Interviewer: What is the target?

Designer: Subunit C of NADH-quinone oxidoreductase from Sphingobacteriaceae, or possibly one domain of it.

Interviewer: The target sequence is: MELMPIKNPVYVDLWEQIQQQFPSVVSAQEDDYGMLTLYTSKEQIIAVLRFLKKDKHWQFIHLTDITAVHYPLELLPFTVVYHLQSLVLNLRIRLKVAIGGEPPEIPSATTLWPGANWMERETYDFFGIQFLGHPDLRRILNMDELEAFPMRKEYPLEDPNRVDKKDLYFGR

The starting minibinder, 70 residues long, is: HYEYLYKKYSGYLVKYYDELVKENPNLDKEEAFSLANFLILRAEIFYPYDKDQAKFLIEKAIEVLERINS

The predicted pose of the binder on its target:
């Protein structure tokens, strides 16, 4: 992933603090729409999320989404995506974690947000990503109807030479 | 286009959320609030693409919350 410069001064400050707390694993990018994305590992994600939620200044107390993307040709073919909001600062950020393995595994965020339960179950049902420590991780729909995980792809959806430069962003 | 992908799988998504609510009939108050909030967040995501799906999800969130008062 090519790093783009962070332009928003508030995000520069956040990024500097993240680098101090987590020096070995995190990179960052600000997209064309002004949203900061932090990239980290499955080993660091819970610690990074805890910092973002618990820090008295940043207060990213609202987890708005957990989802995933499947890139079947990549070495780490699943990317788990977290969306957080700081209401006090009126900021929204993303975190992305590339994972692999058979099955793909990542620690559950339910210790930080009980509501992560439902988002993680959805992601498990759609992608087969196992959330370690989740209190009740099971399929909702019958395995026979979903012999494969329905959001997994064998190949990229479209020709990679198409004009799409960015991943689709969600909402506004 | 992830918009196209979500529309392509909308029938599966309707069934998924309906079954999720049916499989969780006895939630405590905190769990019920968290499930209802999740359904509302999904309704916000679907609203630009499928207003009927968003309405369905809101109705399911209300159903979950009404169970707390039983």
């Amino acid at each position: 992933m090519e790093l783009m410069p962070i332009k928003n001064p508030v995000y520069v400050d956040l990024w500097e603090q993240i680098q101090q707390q987590f020096p070995s694993v995190v990179s960052a990018q600000e997209d064309d729409y002004g949203m900061l994305t932090l990239y980290t590992s499955k080993e660091q994600i819970i610690a990074v999320l805890r910092f973002l939620k618990k820090d008295k200044h940043w207060q990213f107390i609202h987890l708005t989404d957990i989802t995933a993307v499947h890139y079947p040709l990549e070495l780490l073919p699943f990317t788990v995506v977290y969306h957080l909001q700081s209401l006090v600062l009126n900021l929204r950020i993303r975190l992305k974690v590339a994972i692999g393995g058979e099955p793909p595994e990542i620690p559950s965020a339910t210790t930080l947000w009980p509501g992560a339960n439902w988002m993680e179950r959805e992601t498990y049902d759609f992608f087969g990503i196992q959330f370690l420590g989740h209190p009740d991780l099971r399929r909702i729909l019958n395995m026979d109807e979903l012999e494969a995980f329905p959001m997994r792809k064998e190949y990229p959806l479209e020709d990679p030479n198409r004009v799409d430069k960015k991943d689709l962003y969600f909402g506004r | 286009h992830y918009e196209y992908l979500y529309k392509k799988y909308s029938g599966y998504l309707v069934k998924y959320y309906d079954e999720l609510v049916k499989e969780n009939p006895n939630l405590d108050k905190e769990e019920a609030f968290s499930l209802a909030n999740f359904l509302i967040l999904r309704a916000e995501i679907f609203y630009p693409y499928d207003k009927d799906q968003a309405k369905f999800l809101i109705e399911k969130a209300i159903e979950v919350l009404e169970r707390i008062n039983s």

Where does it sit?

Designer: Against a helical stretch of the target bearing W118, M119, R121, E122, D125 and F126, flanked by strand residues T64 to I66 and loop residues R138, I140 and L141. All structures and effects here are computed predictions, judged at the interface, rather than measurements.

Interviewer: The start is our reference. How does Y2F+E23D compare? In the binder's first helix, Y2 has no steady contact and E23 forms a salt bridge with the target's R138.

Designer: It is predicted to boost binding and becomes the reference. The pose shifts, and D23 bridges the target's R121 as well as R138 while resting on I140. F2 makes no steady contact, so the shorter acid probably fits these arginines better, though neither swap is tested alone.

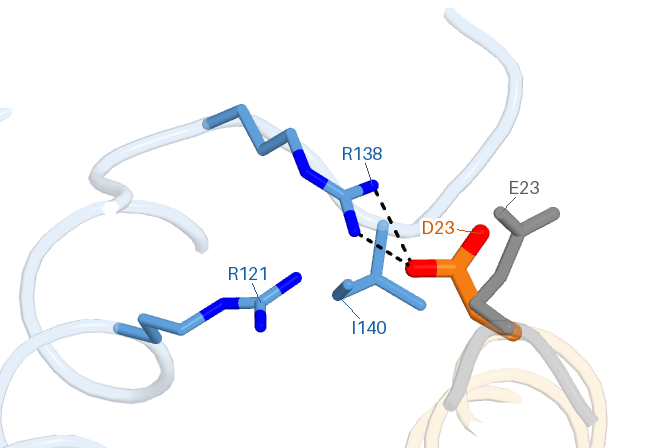
E23D beside the target's R121, R138 and I140, with the old side chain gray, the new one orange and target residues blue. Dashes in these pictures mark polar contacts in a single prediction; a bond that most other predictions lack is treated as absent in the text.

Interviewer: What about K8F+Y16F+N24Y+L27F? K8 is free, and loop residues N24 and L27 lean on the target's W118. Y16 lies across target residues E122, D125, F126, I140 and L141, hydrogen bonding to E122's backbone.

Designer: That is computed to be unfavorable. F16 keeps the packing without the hydrogen bond, F27 only grazes W118, and F8 finds no partner. Y24 adds a hydrogen bond to the target's R121, but the losses at 16 or 27 may outweigh it.

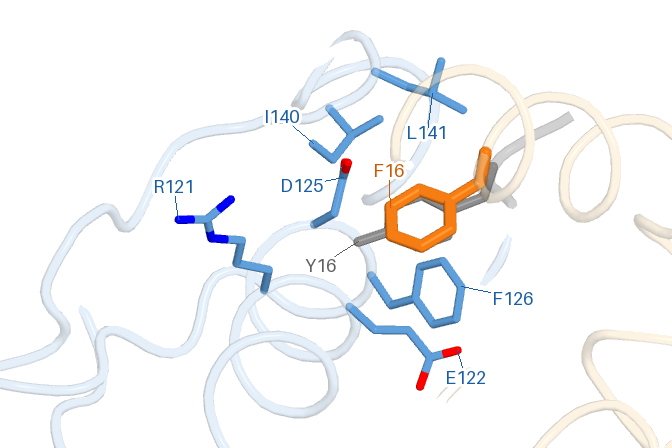
Y16F with the target's R121, E122, D125, F126, I140 and L141.

Interviewer: And Q53L, in the third helix, where Q53 has no steady target contact?

Designer: Predicted binding is essentially unchanged, so the reference stays. L53 also stays clear of the target, and the contacts gained and lost as the pose shifts seem to balance.

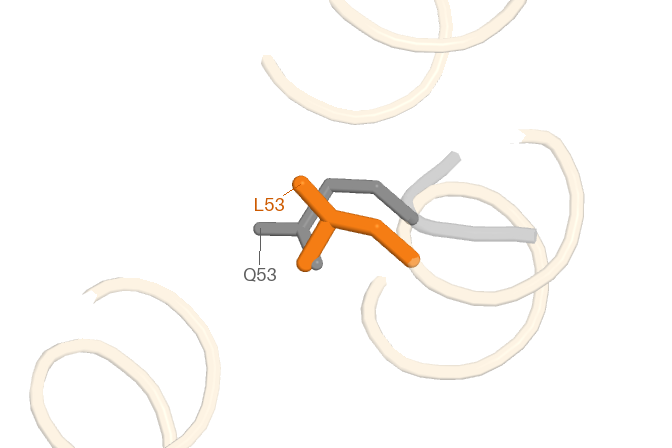
Q53L, with no target residue near enough to draw.

Interviewer: Take L13V+F38A. L13 touches the target's F126 and M151, while F38, in the second helix, lies against W118, M119 and E122.

Designer: A large predicted loss, with no reliable placement of the binder. Both swaps shrink hydrophobic side chains, probably leaving gaps against the target helix, but their effects can't be separated.

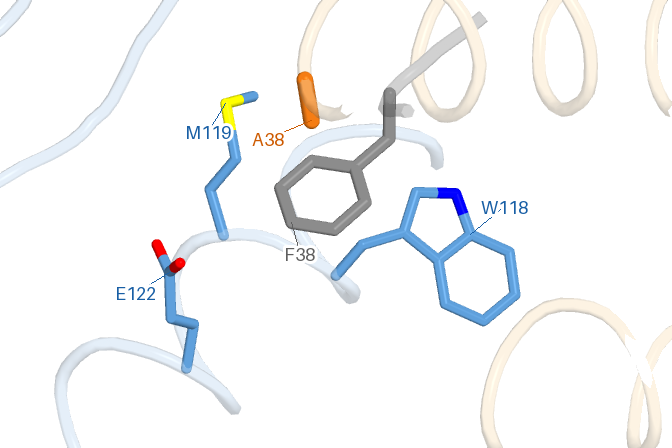
F38A with the target's W118, M119 and E122.

Interviewer: How about E19R+D23V+L27I+R42D? E19 rests on the target's L141, D23 pairs with its arginines, L27 meets W118, and R42 forms salt bridges with D65 and E122.

Designer: This mutant is predicted to bind far more weakly, and its pose is uncertain. Charge is a plausible cause: valine can't pair with arginine, and D42 would put an acid among the target's acids.

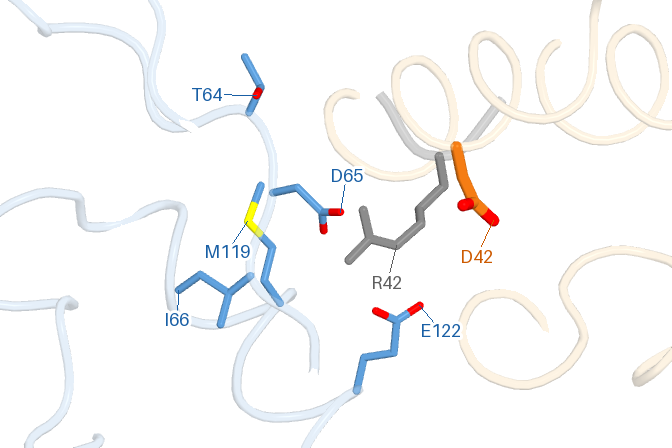
R42D laid onto the reference pose, near the target's D65, I66 and E122.

Interviewer: What does L27F do alone, replacing the loop leucine against the target's W118?

Designer: It is predicted to diminish binding sharply, leaving no trustworthy pose. The rigid ring may not fit where leucine does. Yet the earlier mutant containing L27F suffers less, so the cost seems to depend on the accompanying swaps.

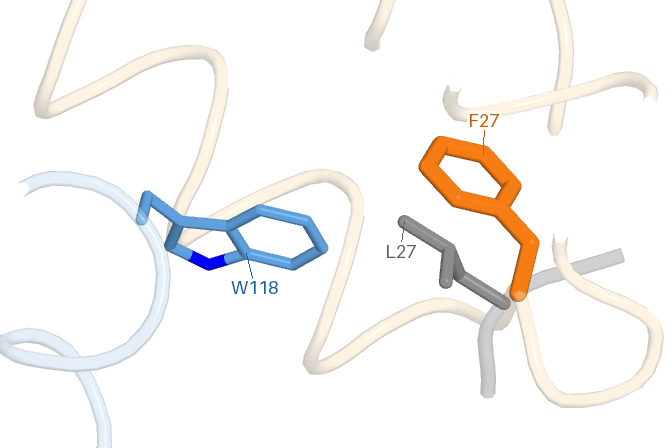
L27F laid onto the reference pose, beside the target's W118.

Interviewer: Consider L20F+V21I in the first helix. L20 contacts the target's W118 and I140, and V21 touches nothing steadily.

Designer: The pair is computed to be strongly unfavorable. F20 keeps W118 but loses I140, and I21 makes no contact. The binder shifts, pulling its Y12 off the target's F126. Extra bulk may prevent the helix from seating as before.

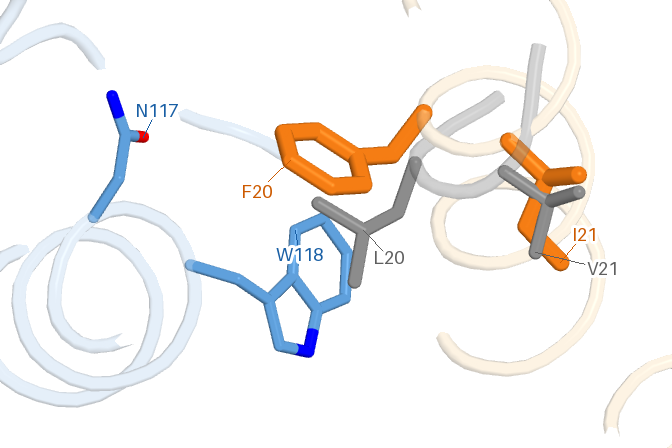
L20F+V21I near the target's N117 and W118, with the old binder laid onto the new pose.

Interviewer: And Y16H? That tyrosine spans the target's surface from E122 and F126 to I140 and L141.

Designer: The predicted loss is large. H16 merely brushes D125, and the pose moves. Phenylalanine retains the packing here and histidine doesn't, suggesting that this patch needs a larger, less polar ring.

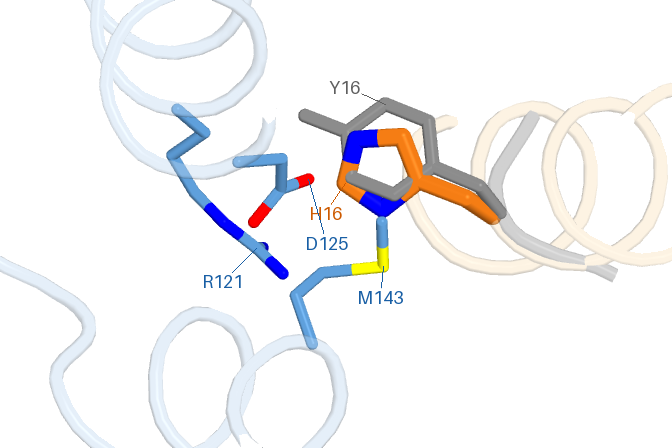
Y16H near the target's R121, D125 and M143, with the old binder laid onto the new pose.

Interviewer: What of K8R+E19K+L20G+D23G? K8 is free, E19 touches the target's L141, L20 meets W118 and I140, and D23 pairs with R121 and R138.

Designer: Much weaker binding is predicted. K19 gains a salt bridge to the target's E145, but R8 stays free, G20 hardly reaches I140 and G23 contacts nothing. The glycines probably cost the most, since they remove side chains and tend to loosen helices.

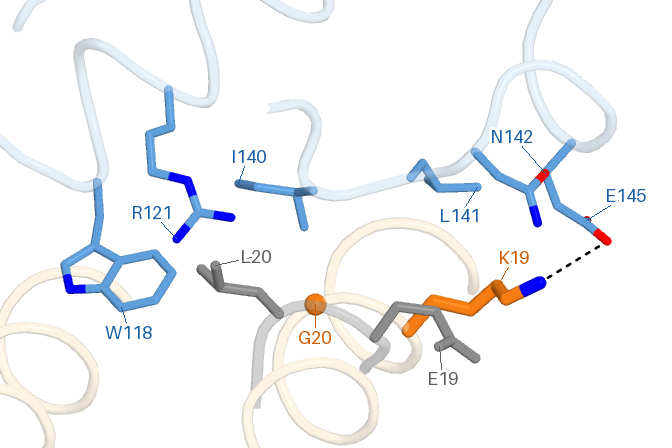
E19K and L20G with the target's W118, R121, I140, L141 and E145.

Interviewer: How does L5E fare? L5, early in the first helix, rests on the target's M151.

Designer: It gives a predicted gain and becomes the reference. The pose shifts, E5 lies against the target's E154, and the binder's Y4 loses its hydrogen bond to E158. Like charges should repel, so these contacts don't explain the gain.

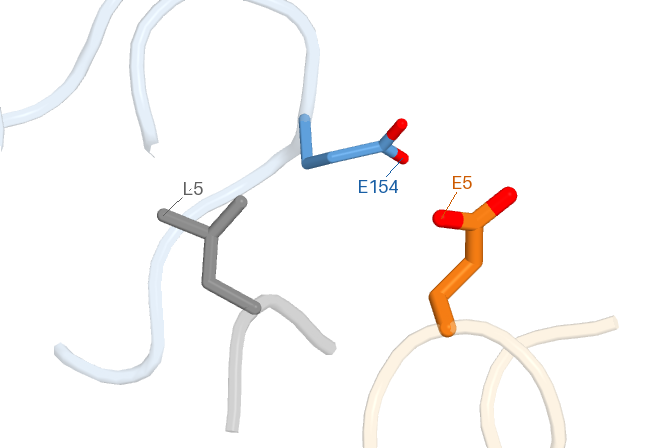
L5E beside the target's E154, with the old binder laid onto the new pose.

Interviewer: Then E5L+D23S+N24G+L27P? E5 neighbors the target's E154, D23 pairs with the arginines, and N24 and L27 touch W118.

Designer: Together they are predicted to diminish binding greatly. L5 meets the target's K153, S23 only skims R138 and I140, and G24 and P27 leave W118. Undoing L5E may contribute, as may losing the salt bridges and loop packing.

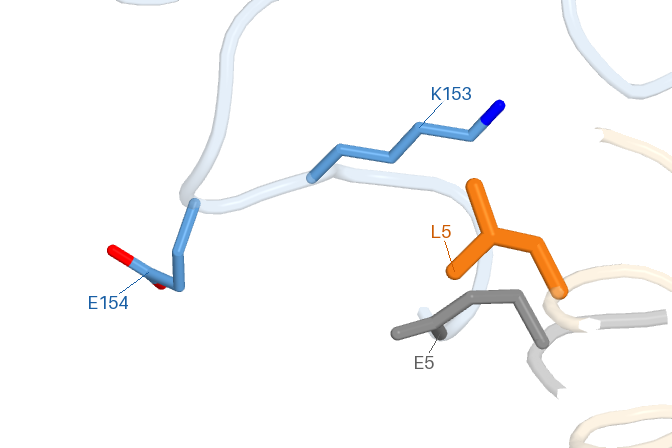
E5L with the target's K153 and E154.

Interviewer: What happens with F2A+K8F+Y49N+Q53L? F2 now touches the target's R162, while K8, loop residue Y49 and Q53 have no steady partners.

Designer: This mutant is predicted to bind more tightly and takes over as the reference. In a shifted pose, F8 reaches the target's L146, while A2, N49 and L53 make no steady contact. The added hydrophobic packing may help, but K8F isn't isolated, and it finds no partner in the earlier mutant carrying it.

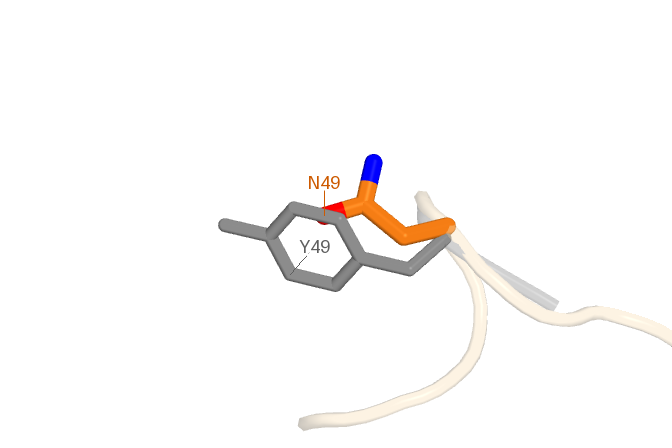
Y49N, with the old binder laid onto the new pose and no target residue near enough to draw.

Interviewer: And E19D, shortening the acid that rests on the target's L141?

Designer: No real change is predicted, and the reference stands. D19 hydrogen bonds to the target's N142, while the binder's Y16 slips off L141, apparently an even trade.

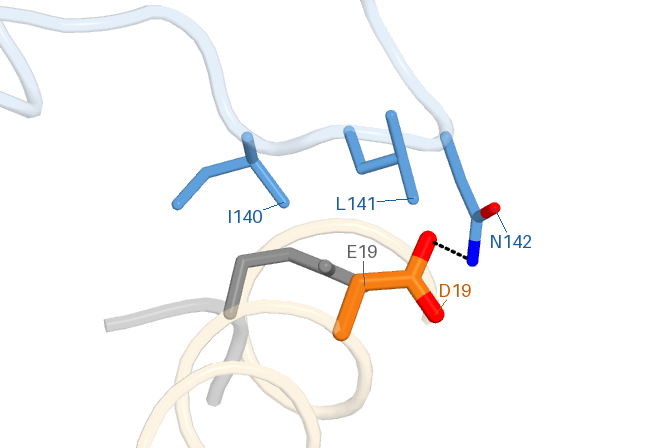
E19D with the target's I140, L141 and N142.

Interviewer: How about Y12R+F38N? Y12, in the first helix, covers the target's F126, L141, M143 and L146, and F38 covers W118, M119 and E122.

Designer: That is computed to be highly unfavorable. R12 forms a salt bridge with the target's E145, but N38 makes only glancing contacts, and packing elsewhere comes apart as the binder shifts. Polar side chains seem poor substitutes for rings on these largely hydrophobic patches.

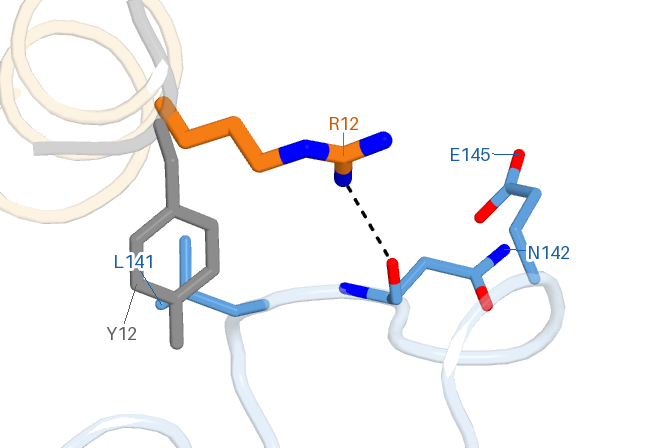
Y12R near the target's L141, N142 and E145, with the old binder laid onto the new pose.

Interviewer: What about Y4E+F8K+N24G+I45M? Y4 is now free, F8 touches the target's L146, N24 touches W118, and I45, in the second helix, grazes D65.

Designer: It is predicted to bind more weakly. K8 pairs with the target's E147 and M45 reaches F170, while E4 and G24 lack steady contacts. The new interactions may not repay the packing lost on L146 and W118.

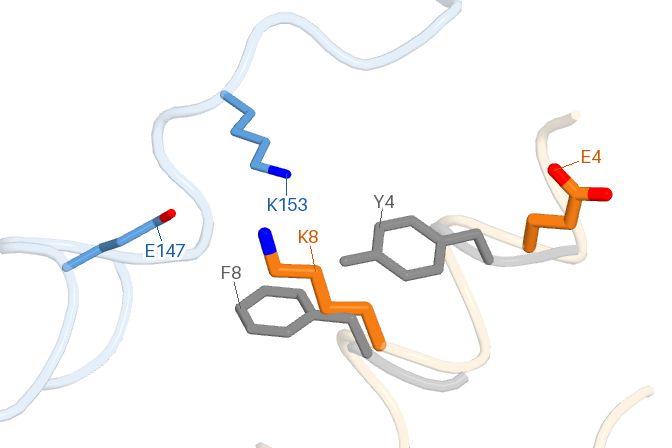
F8K and Y4E near the target's E147 and K153, with the old binder laid onto the new pose.

Interviewer: Which design comes out best overall?

Designer: The one carrying Y2A+L5E+K8F+E23D+Y49N+Q53L relative to the start. It is predicted to bind far more tightly than the start, with a confidently modelled interface.

Its sequence is: HAEYEYKFYSGYLVKYYDELVKDNPNLDKEEAFSLANFLILRAEIFYPNDKDLAKFLIEKAIEVLERINS

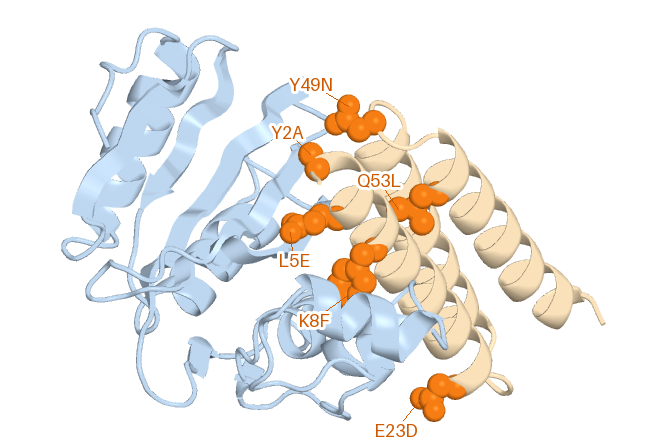
The final complex, with the target pale blue, the binder pale orange and side chains that differ from the start as orange spheres.

Interviewer: So what does this target want from a binder?

Designer: The predictions favor hydrophobic cover with well-placed charges around it. The binder's Y12, L13 and Y16 cover the target's F126, with the tyrosines reaching L141 and F8 extending to L146. Binder residues L20, L27, L35 and F38 surround the target's W118, joined by N24 and a hydrogen bond from S34. A short acid at binder position 23 suits the target's R121 and R138, R42 suits its D65 and E122, and Y17 hydrogen bonds to E122. Glutamate is favored over leucine at binder position 5 for unclear reasons, while 19 accepts either acid and 53 tolerates leucine.

The predictions argue against histidine at 16 and phenylalanine at 27. With less certainty, since the swaps come in groups, they disfavor small or polar residues at 38, glycine or phenylalanine at 20, removing the charges at 23 and 42, and giving up aromatic packing for a salt bridge at the edge of the site.